# Single-residue swaps in a minibinder against a Eubacteriales DNA ligase

Target, DNA ligase from Eubacteriales (possibly a single domain): MLKQPERESRNVNDFFYEMEGRQIQKMNKVLAGVELTKAEERTLMWLAGWEESTVDHLLSVIEKTARIRAEKKGGYAHK

Starting minibinder: MTKIEVLREGARILVKAAESGSNELSDEERAILVRLRDEVSSSYIAEQVALFLEHGSPPGQLMALAADVEDELADEIRNQ

Predicted starting complex, target first:
């Protein structure tokens, strides 16, 4: 589970921190239950700083992939 | 350069990169950020600087990272 870094109040970047928080929340929802390595966590934290549309599109691809794998079609019946 | 000087100069370079919108660094600036990566106490900051050096980072993230470095700088000065 991704955690937003704790930051001291004297350094005010409220717009960015609010956006970063939304990105982390989106990622945690899509990646719920996924075990992440430390390197994967750091890369996702870096990704959280990109535009919301970039992250939204990437998470959409991840969800579509997971849906295809989970939908009992060829994935589990295939040998 | 002392750790305090590395933190101060590193934060300045990150802000400059954010404001210019350019990931192009002089050899001297790159060397300072390599030192920052290696000397900062926070593993989060170190890894985010490494990602910037390897791949670049968006301006908002660079400003936030610079602020994180400034926080560590303040702590370092306090603990002298």
């Amino acid at each position: 589970m991704l955690k937003q870094p704790e930051r001291e109040s004297r350094n005010v970047n409220d717009f960015f921190y609010e956006m970063e928080g939304r990105q982390i929340q989106k990622m945690n929802k899509v990646l719920a239950g996924v075990e992440l390595t430390k390197a994967e966590e750091r890369t996702l934290m870096w990704l959280a700083g990109w535009e919301e549309s970039t992250v939204d599109h990437l998470l959409s691809v991840i969800e579509k992939t997971a849906r295809i794998r989970a939908e009992k079609k060829g994935g589990y019946a295939h040998k | 350069m002392t750790k305090i000087e590395v933190l101060r100069e590193g934060a300045r370079i990150l802000v400059k990169a954010a404001e210019s919108g350019s990931n192009e660094l002089s050899d001297e600036e790159r060397a300072i950020l390599v030192r920052l990566r290696d000397e900062v106490s926070s593993s989060y900051i170190a890894e985010q600087v490494a990602l910037f050096l390897e791949h670049g980072s968006p301006p908002g993230q660079l400003m936030a990272l610079a602020a994180d470095v400034e926080d560590e700088l303040a702590d370092e000065i306090r603990n002298q």

All structures and binding changes described here are computational predictions rather than experimental observations.

(1) G56V, in the binder's loop between helices 3 and 4, was predicted to be very harmful relative to the starting design, which remained the template. The backbone of Gly56 had formed a hydrogen bond with target Trp46, whereas the mutant could not be placed reliably on the target. Glycine allows backbone angles that a branched residue disfavors, so valine may have distorted the turn presenting this bond.

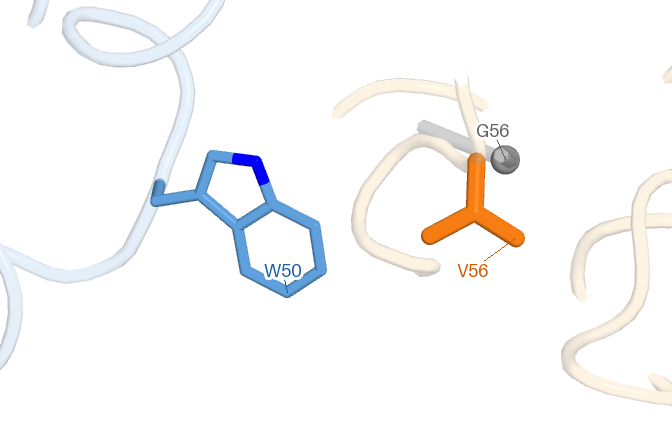
The G56V swap near target Trp50, with the old side chain in gray, the new one in orange and the target in blue. Dashes in these pictures mark polar contacts in a single prediction; the description keeps to bonds found in a majority of the models.

(2) For A64G, in helix 4, the predicted effect was strongly negative. Binder Ala64 had rested against target Phe16 and Tyr17, and without its methyl group no dependable binding mode emerged. Glycine probably removed a close fit against these aromatic rings and may also have loosened the helix.

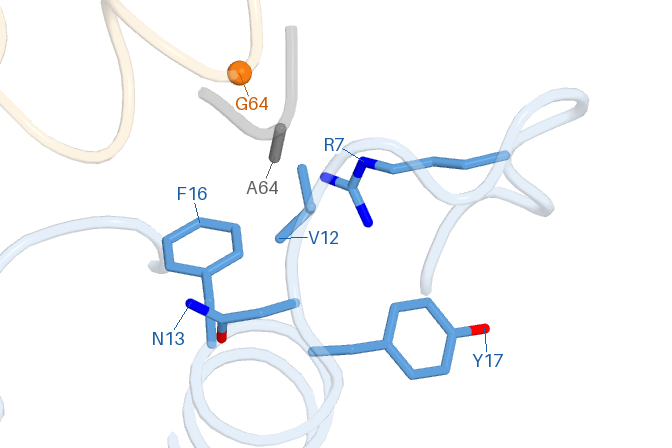
The A64G swap, shown with target Arg7, Val12, Asn13, Phe16 and Tyr17.

(3) D75L, near the end of helix 4, was predicted to be very helpful. Binder Asp75 had sat close to target Glu8, bringing like charges together. Leu75 made no persistent contact with the target, so the gain more likely came from relieving that repulsion than from new hydrophobic packing. Leucine's greater preference for helices may have contributed. This mutant became the template.

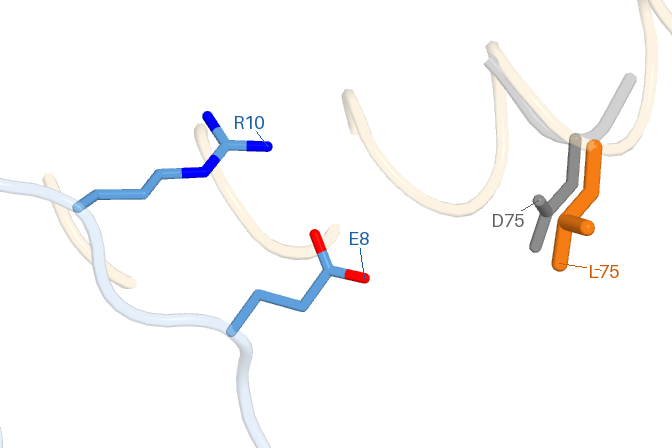
The D75L swap, shown with target Glu8 and Arg10.

(4) The loop swap P58D had a large negative predicted effect. Binder Pro58 had lain against target Gly49 and Trp50, but the aspartate mutant had no well-defined position on the target. Proline both restrains the backbone and offers a compact nonpolar ring to an aromatic neighbor, and losing either property could have mattered.

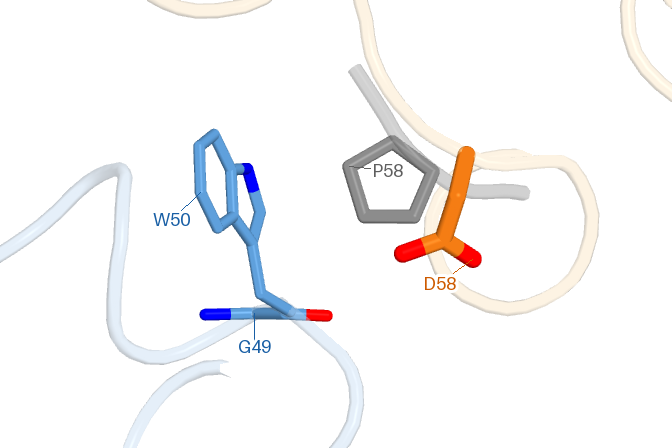
The P58D swap beside target Gly49 and Trp50.

(5) G60M, early in helix 4, was predicted to do considerable harm. Binder Gly60 had only grazed target Phe16, and methionine made fuller contact with that ring. Elsewhere, however, binder Gln48 lost its hydrogen bond to the backbone of target Arg42, while binder Pro58 and Gln61 lost their packing against target Gly49 and Trp46, respectively. The added bulk appeared to gain a local contact by displacing the surrounding interface.

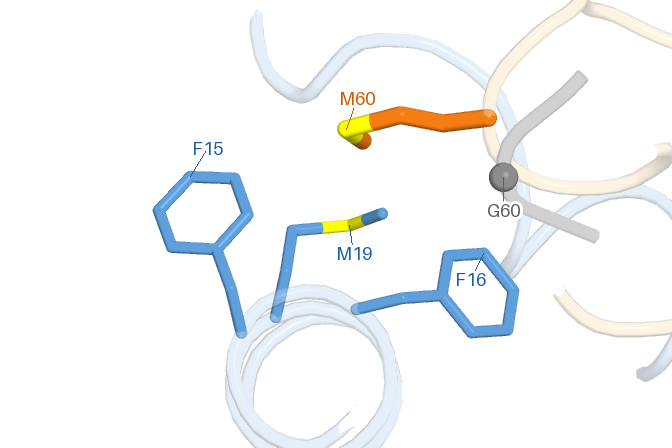
The G60M swap, shown with target Phe15, Phe16 and Met19.

(6) The predicted effect of Q61N, also in helix 4, was strongly negative. Binder Gln61 had fitted against target Phe16, Trp46 and Gly49 while hydrogen-bonding to the Trp46 backbone. Asparagine kept that bond and the Gly49 contact but no longer lay against the aromatic residues, and the template's salt bridge between binder Asp71 and target Arg10 disappeared. This suggested that glutamine's extra methylene mattered, and that the amide alone was insufficient.

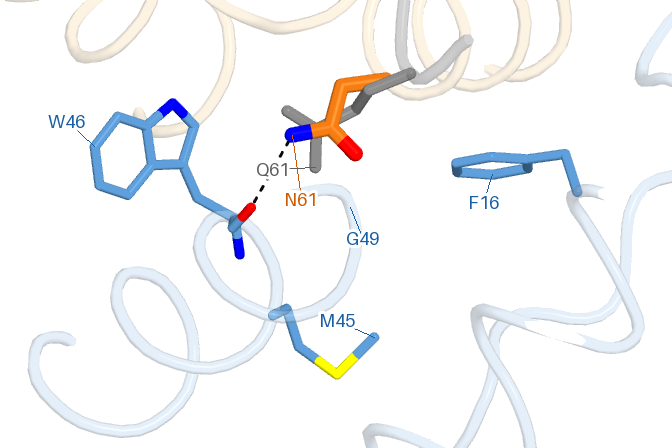
The Q61N swap among target Phe16, Met45, Trp46 and Gly49.

(7) P58K was predicted to be highly harmful. The contacts of binder Pro58 with target Gly49 and Trp50 gave way to an uncertain arrangement of the two chains. Since lysine and aspartate both fared badly in this loop, the loss of proline was a likelier cause than the sign of the introduced charge.

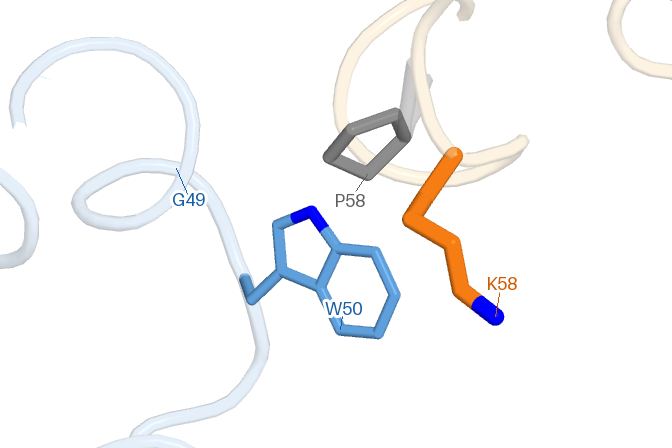
The P58K swap beside target Gly49 and Trp50.

(8) E47R, a charge reversal in helix 3, had a strongly negative predicted effect. Binder Glu47 lay against target Arg42 in the template and had also formed a salt bridge with it in the starting design. No reliable complex was obtained for the mutant, plausibly because arginine put a positive charge next to another.

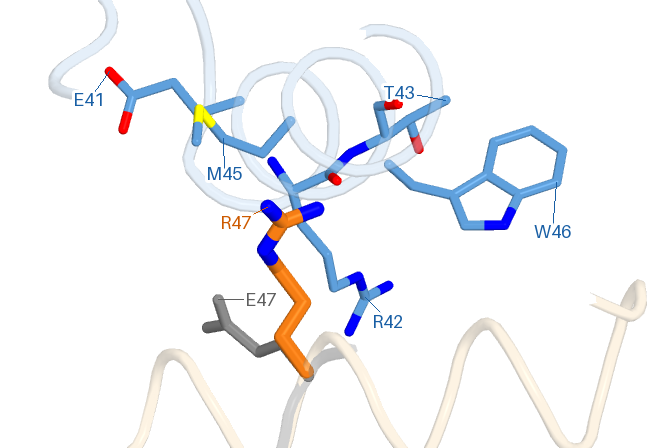
The E47R mutant superimposed on the template's pose, with target Glu41, Arg42, Thr43, Met45 and Trp46.

(9) Q48E, at the next position in helix 3, was predicted to be very harmful. Binder Gln48 had contacted target Trp46 and hydrogen-bonded to the backbone of target Arg42, whereas the mutant's placement was unresolved. Glutamate has nearly the same shape as glutamine, which pointed to its charge. It would be costly to shield from water beside a tryptophan, and it cannot compensate by donating a hydrogen bond to a backbone carbonyl.

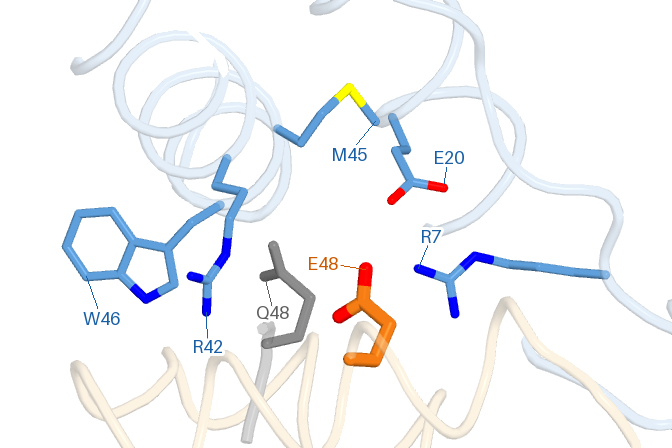
The Q48E swap, shown with target Arg7, Glu20, Arg42, Met45 and Trp46.

(10) With Y44P, early in helix 3, the predicted effect was large and negative. Binder Tyr44 had leaned against target Pro5 and Met45, but proline made no lasting contact with the target. The hydrogen bond from binder Gln48 to the backbone of target Arg42 was also lost. Proline presumably lacked the reach of the aromatic ring and may have altered the local helix geometry.

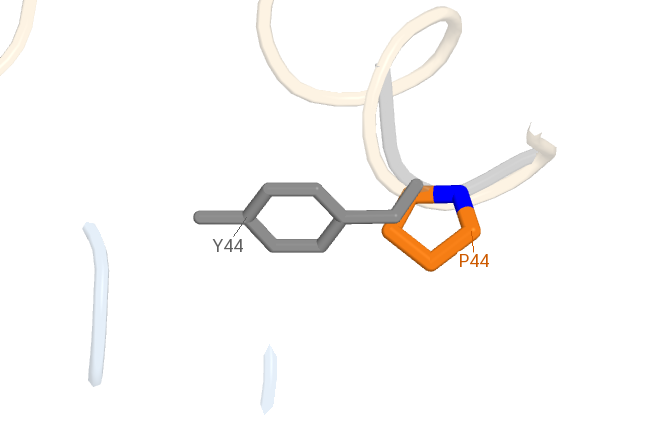
The Y44P swap, with the template binder superimposed on the mutant's pose and no target residue near enough to be drawn.

(11) P58L was predicted to be severely harmful. Although leucine preserved the nonpolar character of binder Pro58, which had faced target Gly49 and Trp50, the mutant found no convincing fit to the target. Acidic, basic and hydrophobic replacements had now all fared poorly, suggesting that the loop depended on proline's particular shape or rigidity.

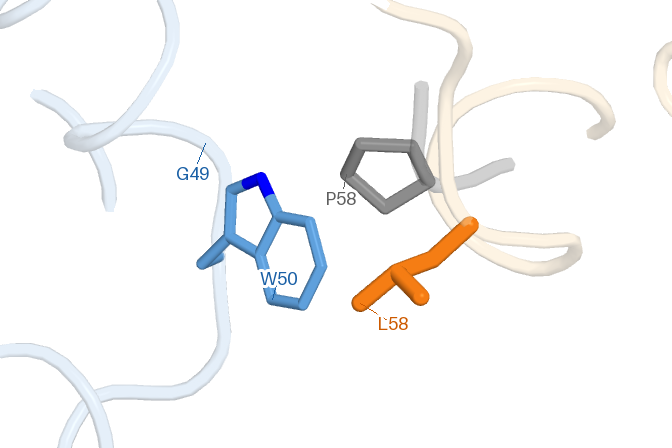
The P58L swap beside target Gly49 and Trp50.

(12) A64N had a strongly negative predicted effect. In the template, binder Ala64 touched target Phe16. Asparagine kept that contact, pressed against target Arg7, and formed hydrogen bonds to the Phe16 backbone and, through its own backbone, to Arg7. Binder Ser43 gained a hydrogen bond to target Arg42, and binder Met63 and Ala67 came against target Phe16 and Arg7, respectively. In exchange, binder Leu51 parted from target Arg42, binder Gly56 lost its hydrogen bond to target Trp46, and binder Pro58 left target Gly49. The larger residue seemed to shift the binder away from more valuable contacts. Together with the glycine result, this suggested a site sized for alanine.

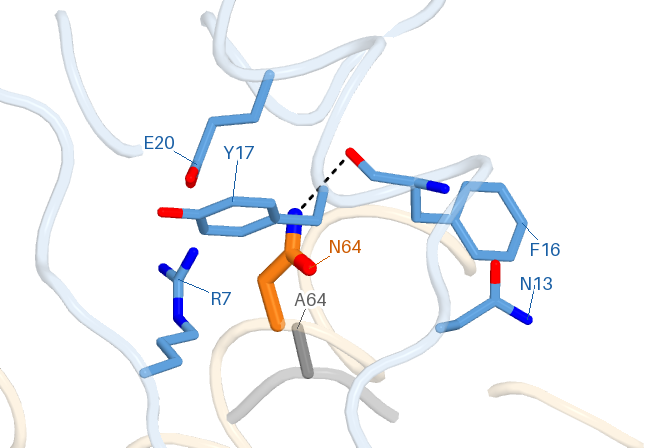
The A64N swap, shown with target Arg7, Asn13, Phe16, Tyr17 and Glu20.

(13) A67Y, in helix 4, was predicted to be harmful, though less severely than the preceding swap. Binder Ala67 had contacted target Arg10, and tyrosine extended this to target Val12 and Asn13. Meanwhile, target Arg42 gained a hydrogen bond from binder Ser43 and lost its packing with binder Leu51. The same exchange had accompanied A64N and might have reflected an unfavorable shift, but the contacts did not clearly explain the result.

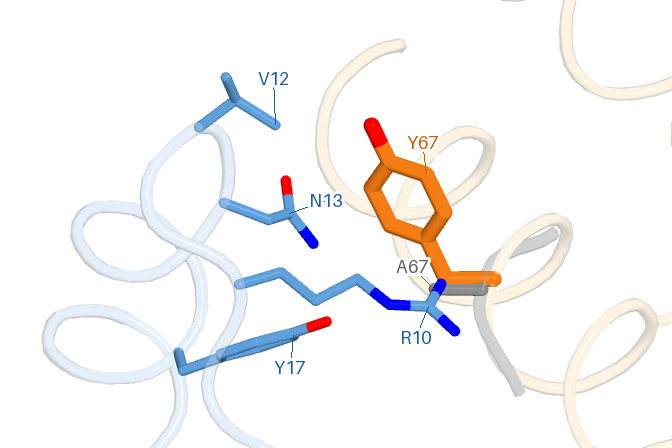
The A67Y swap, shown with target Arg10, Val12, Asn13 and Tyr17.

(14) For Q48M, in helix 3, the predicted effect was positive. Methionine gave up the hydrogen bond between binder Gln48 and the backbone of target Arg42, kept the contact with target Trp46 and added packing against target Met45. A flexible nonpolar side chain apparently suited this patch better than an amide, consistent with the poor result for charged glutamate. This mutant, which also carried D75L, became the template.

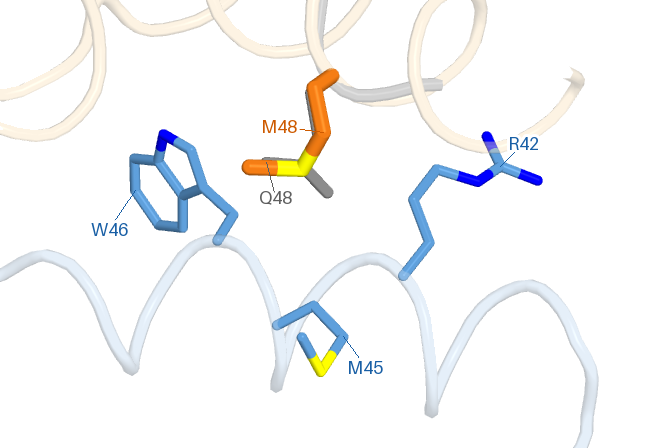
The Q48M swap beside target Arg42, Met45 and Trp46.

(15) E47K was predicted to be very harmful. Binder Glu47 still rested against target Arg42 in the new template, and with lysine the binder could no longer be positioned with confidence. The outcome matched that of E47R, supporting the inference that a positive charge was poorly tolerated here. No neutral residue was tried, so repulsion could not be separated from the loss of glutamate itself.

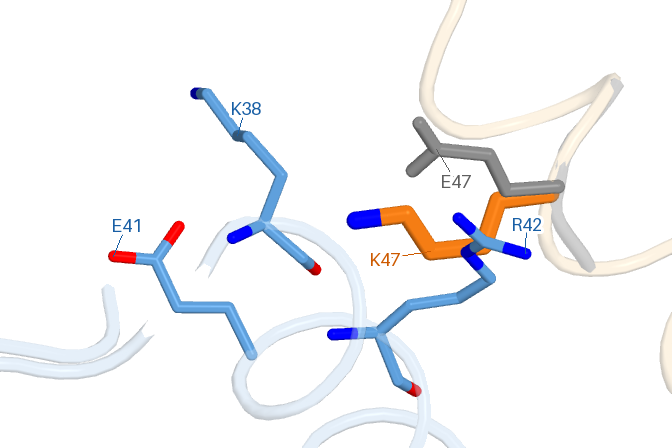
The E47K mutant superimposed on the template's pose, with target Lys38, Glu41 and Arg42.

(16) The predicted effect of the loop swap S57L was strongly negative. Binder Ser57 made only glancing contact with target Trp46 and Trp50 in the template, yet the mutant yielded no trustworthy complex. Such marginal contacts did little to explain the loss. Serine may have helped shape the turn between binder Gly56 and Pro58, or leucine may have been too bulky for it.

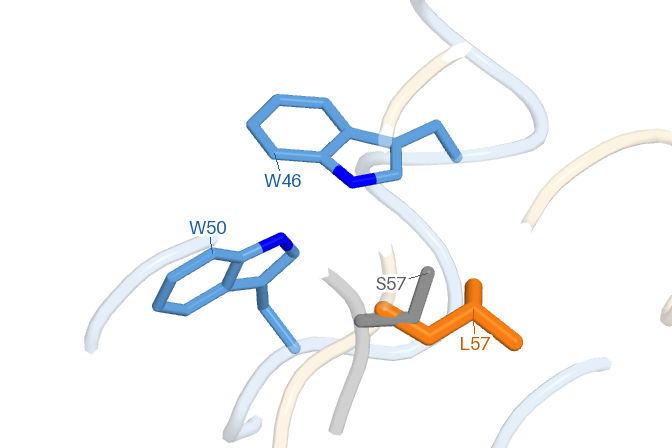
The S57L swap beside target Trp46 and Trp50.

The best design overall was mutant 14, D75L/Q48M. Its predicted improvement over the starting design was large, and its interface was modelled with confidence.

Final minibinder: MTKIEVLREGARILVKAAESGSNELSDEERAILVRLRDEVSSSYIAEMVALFLEHGSPPGQLMALAADVEDELALEIRNQ

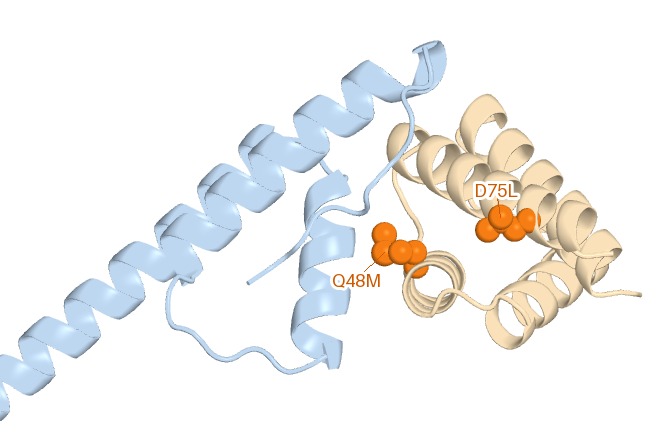
The final complex, with the target in pale blue, the binder in pale orange and the D75L/Q48M side chains as orange spheres.

The predictions favored a binder that fitted closely around target Trp46 and its neighbors. On binder helix 3, this meant aromatic Tyr44 against target Pro5 and Met45, flexible nonpolar Met48 against target Met45 and Trp46, and acidic Glu47 beside target Arg42. Binder Leu51 and His55 also lined target Trp46 but were not varied. The binder's loop did best with Gly56, small Ser57 and rigid Pro58 facing target Trp46, Gly49 and Trp50.

On binder helix 4, the predictions favored the long amide side chain of Gln61, with glycine at position 60 and alanine at 64 and 67. Acidic side chains met the target's arginines, binder Asp68 pairing with target Arg7 and binder Glu70 and Asp71 with target Arg10, although these salt bridges were not tested directly. At binder position 75, near target Glu8, uncharged leucine was preferred to aspartate. The changes to avoid in the binder were a positive charge at 47, a negative charge at 48, substitutions in the loop, trimming of the side chains at 44, 61 or 64, and added bulk at 60, 64 or 67, even where that bulk created new contacts.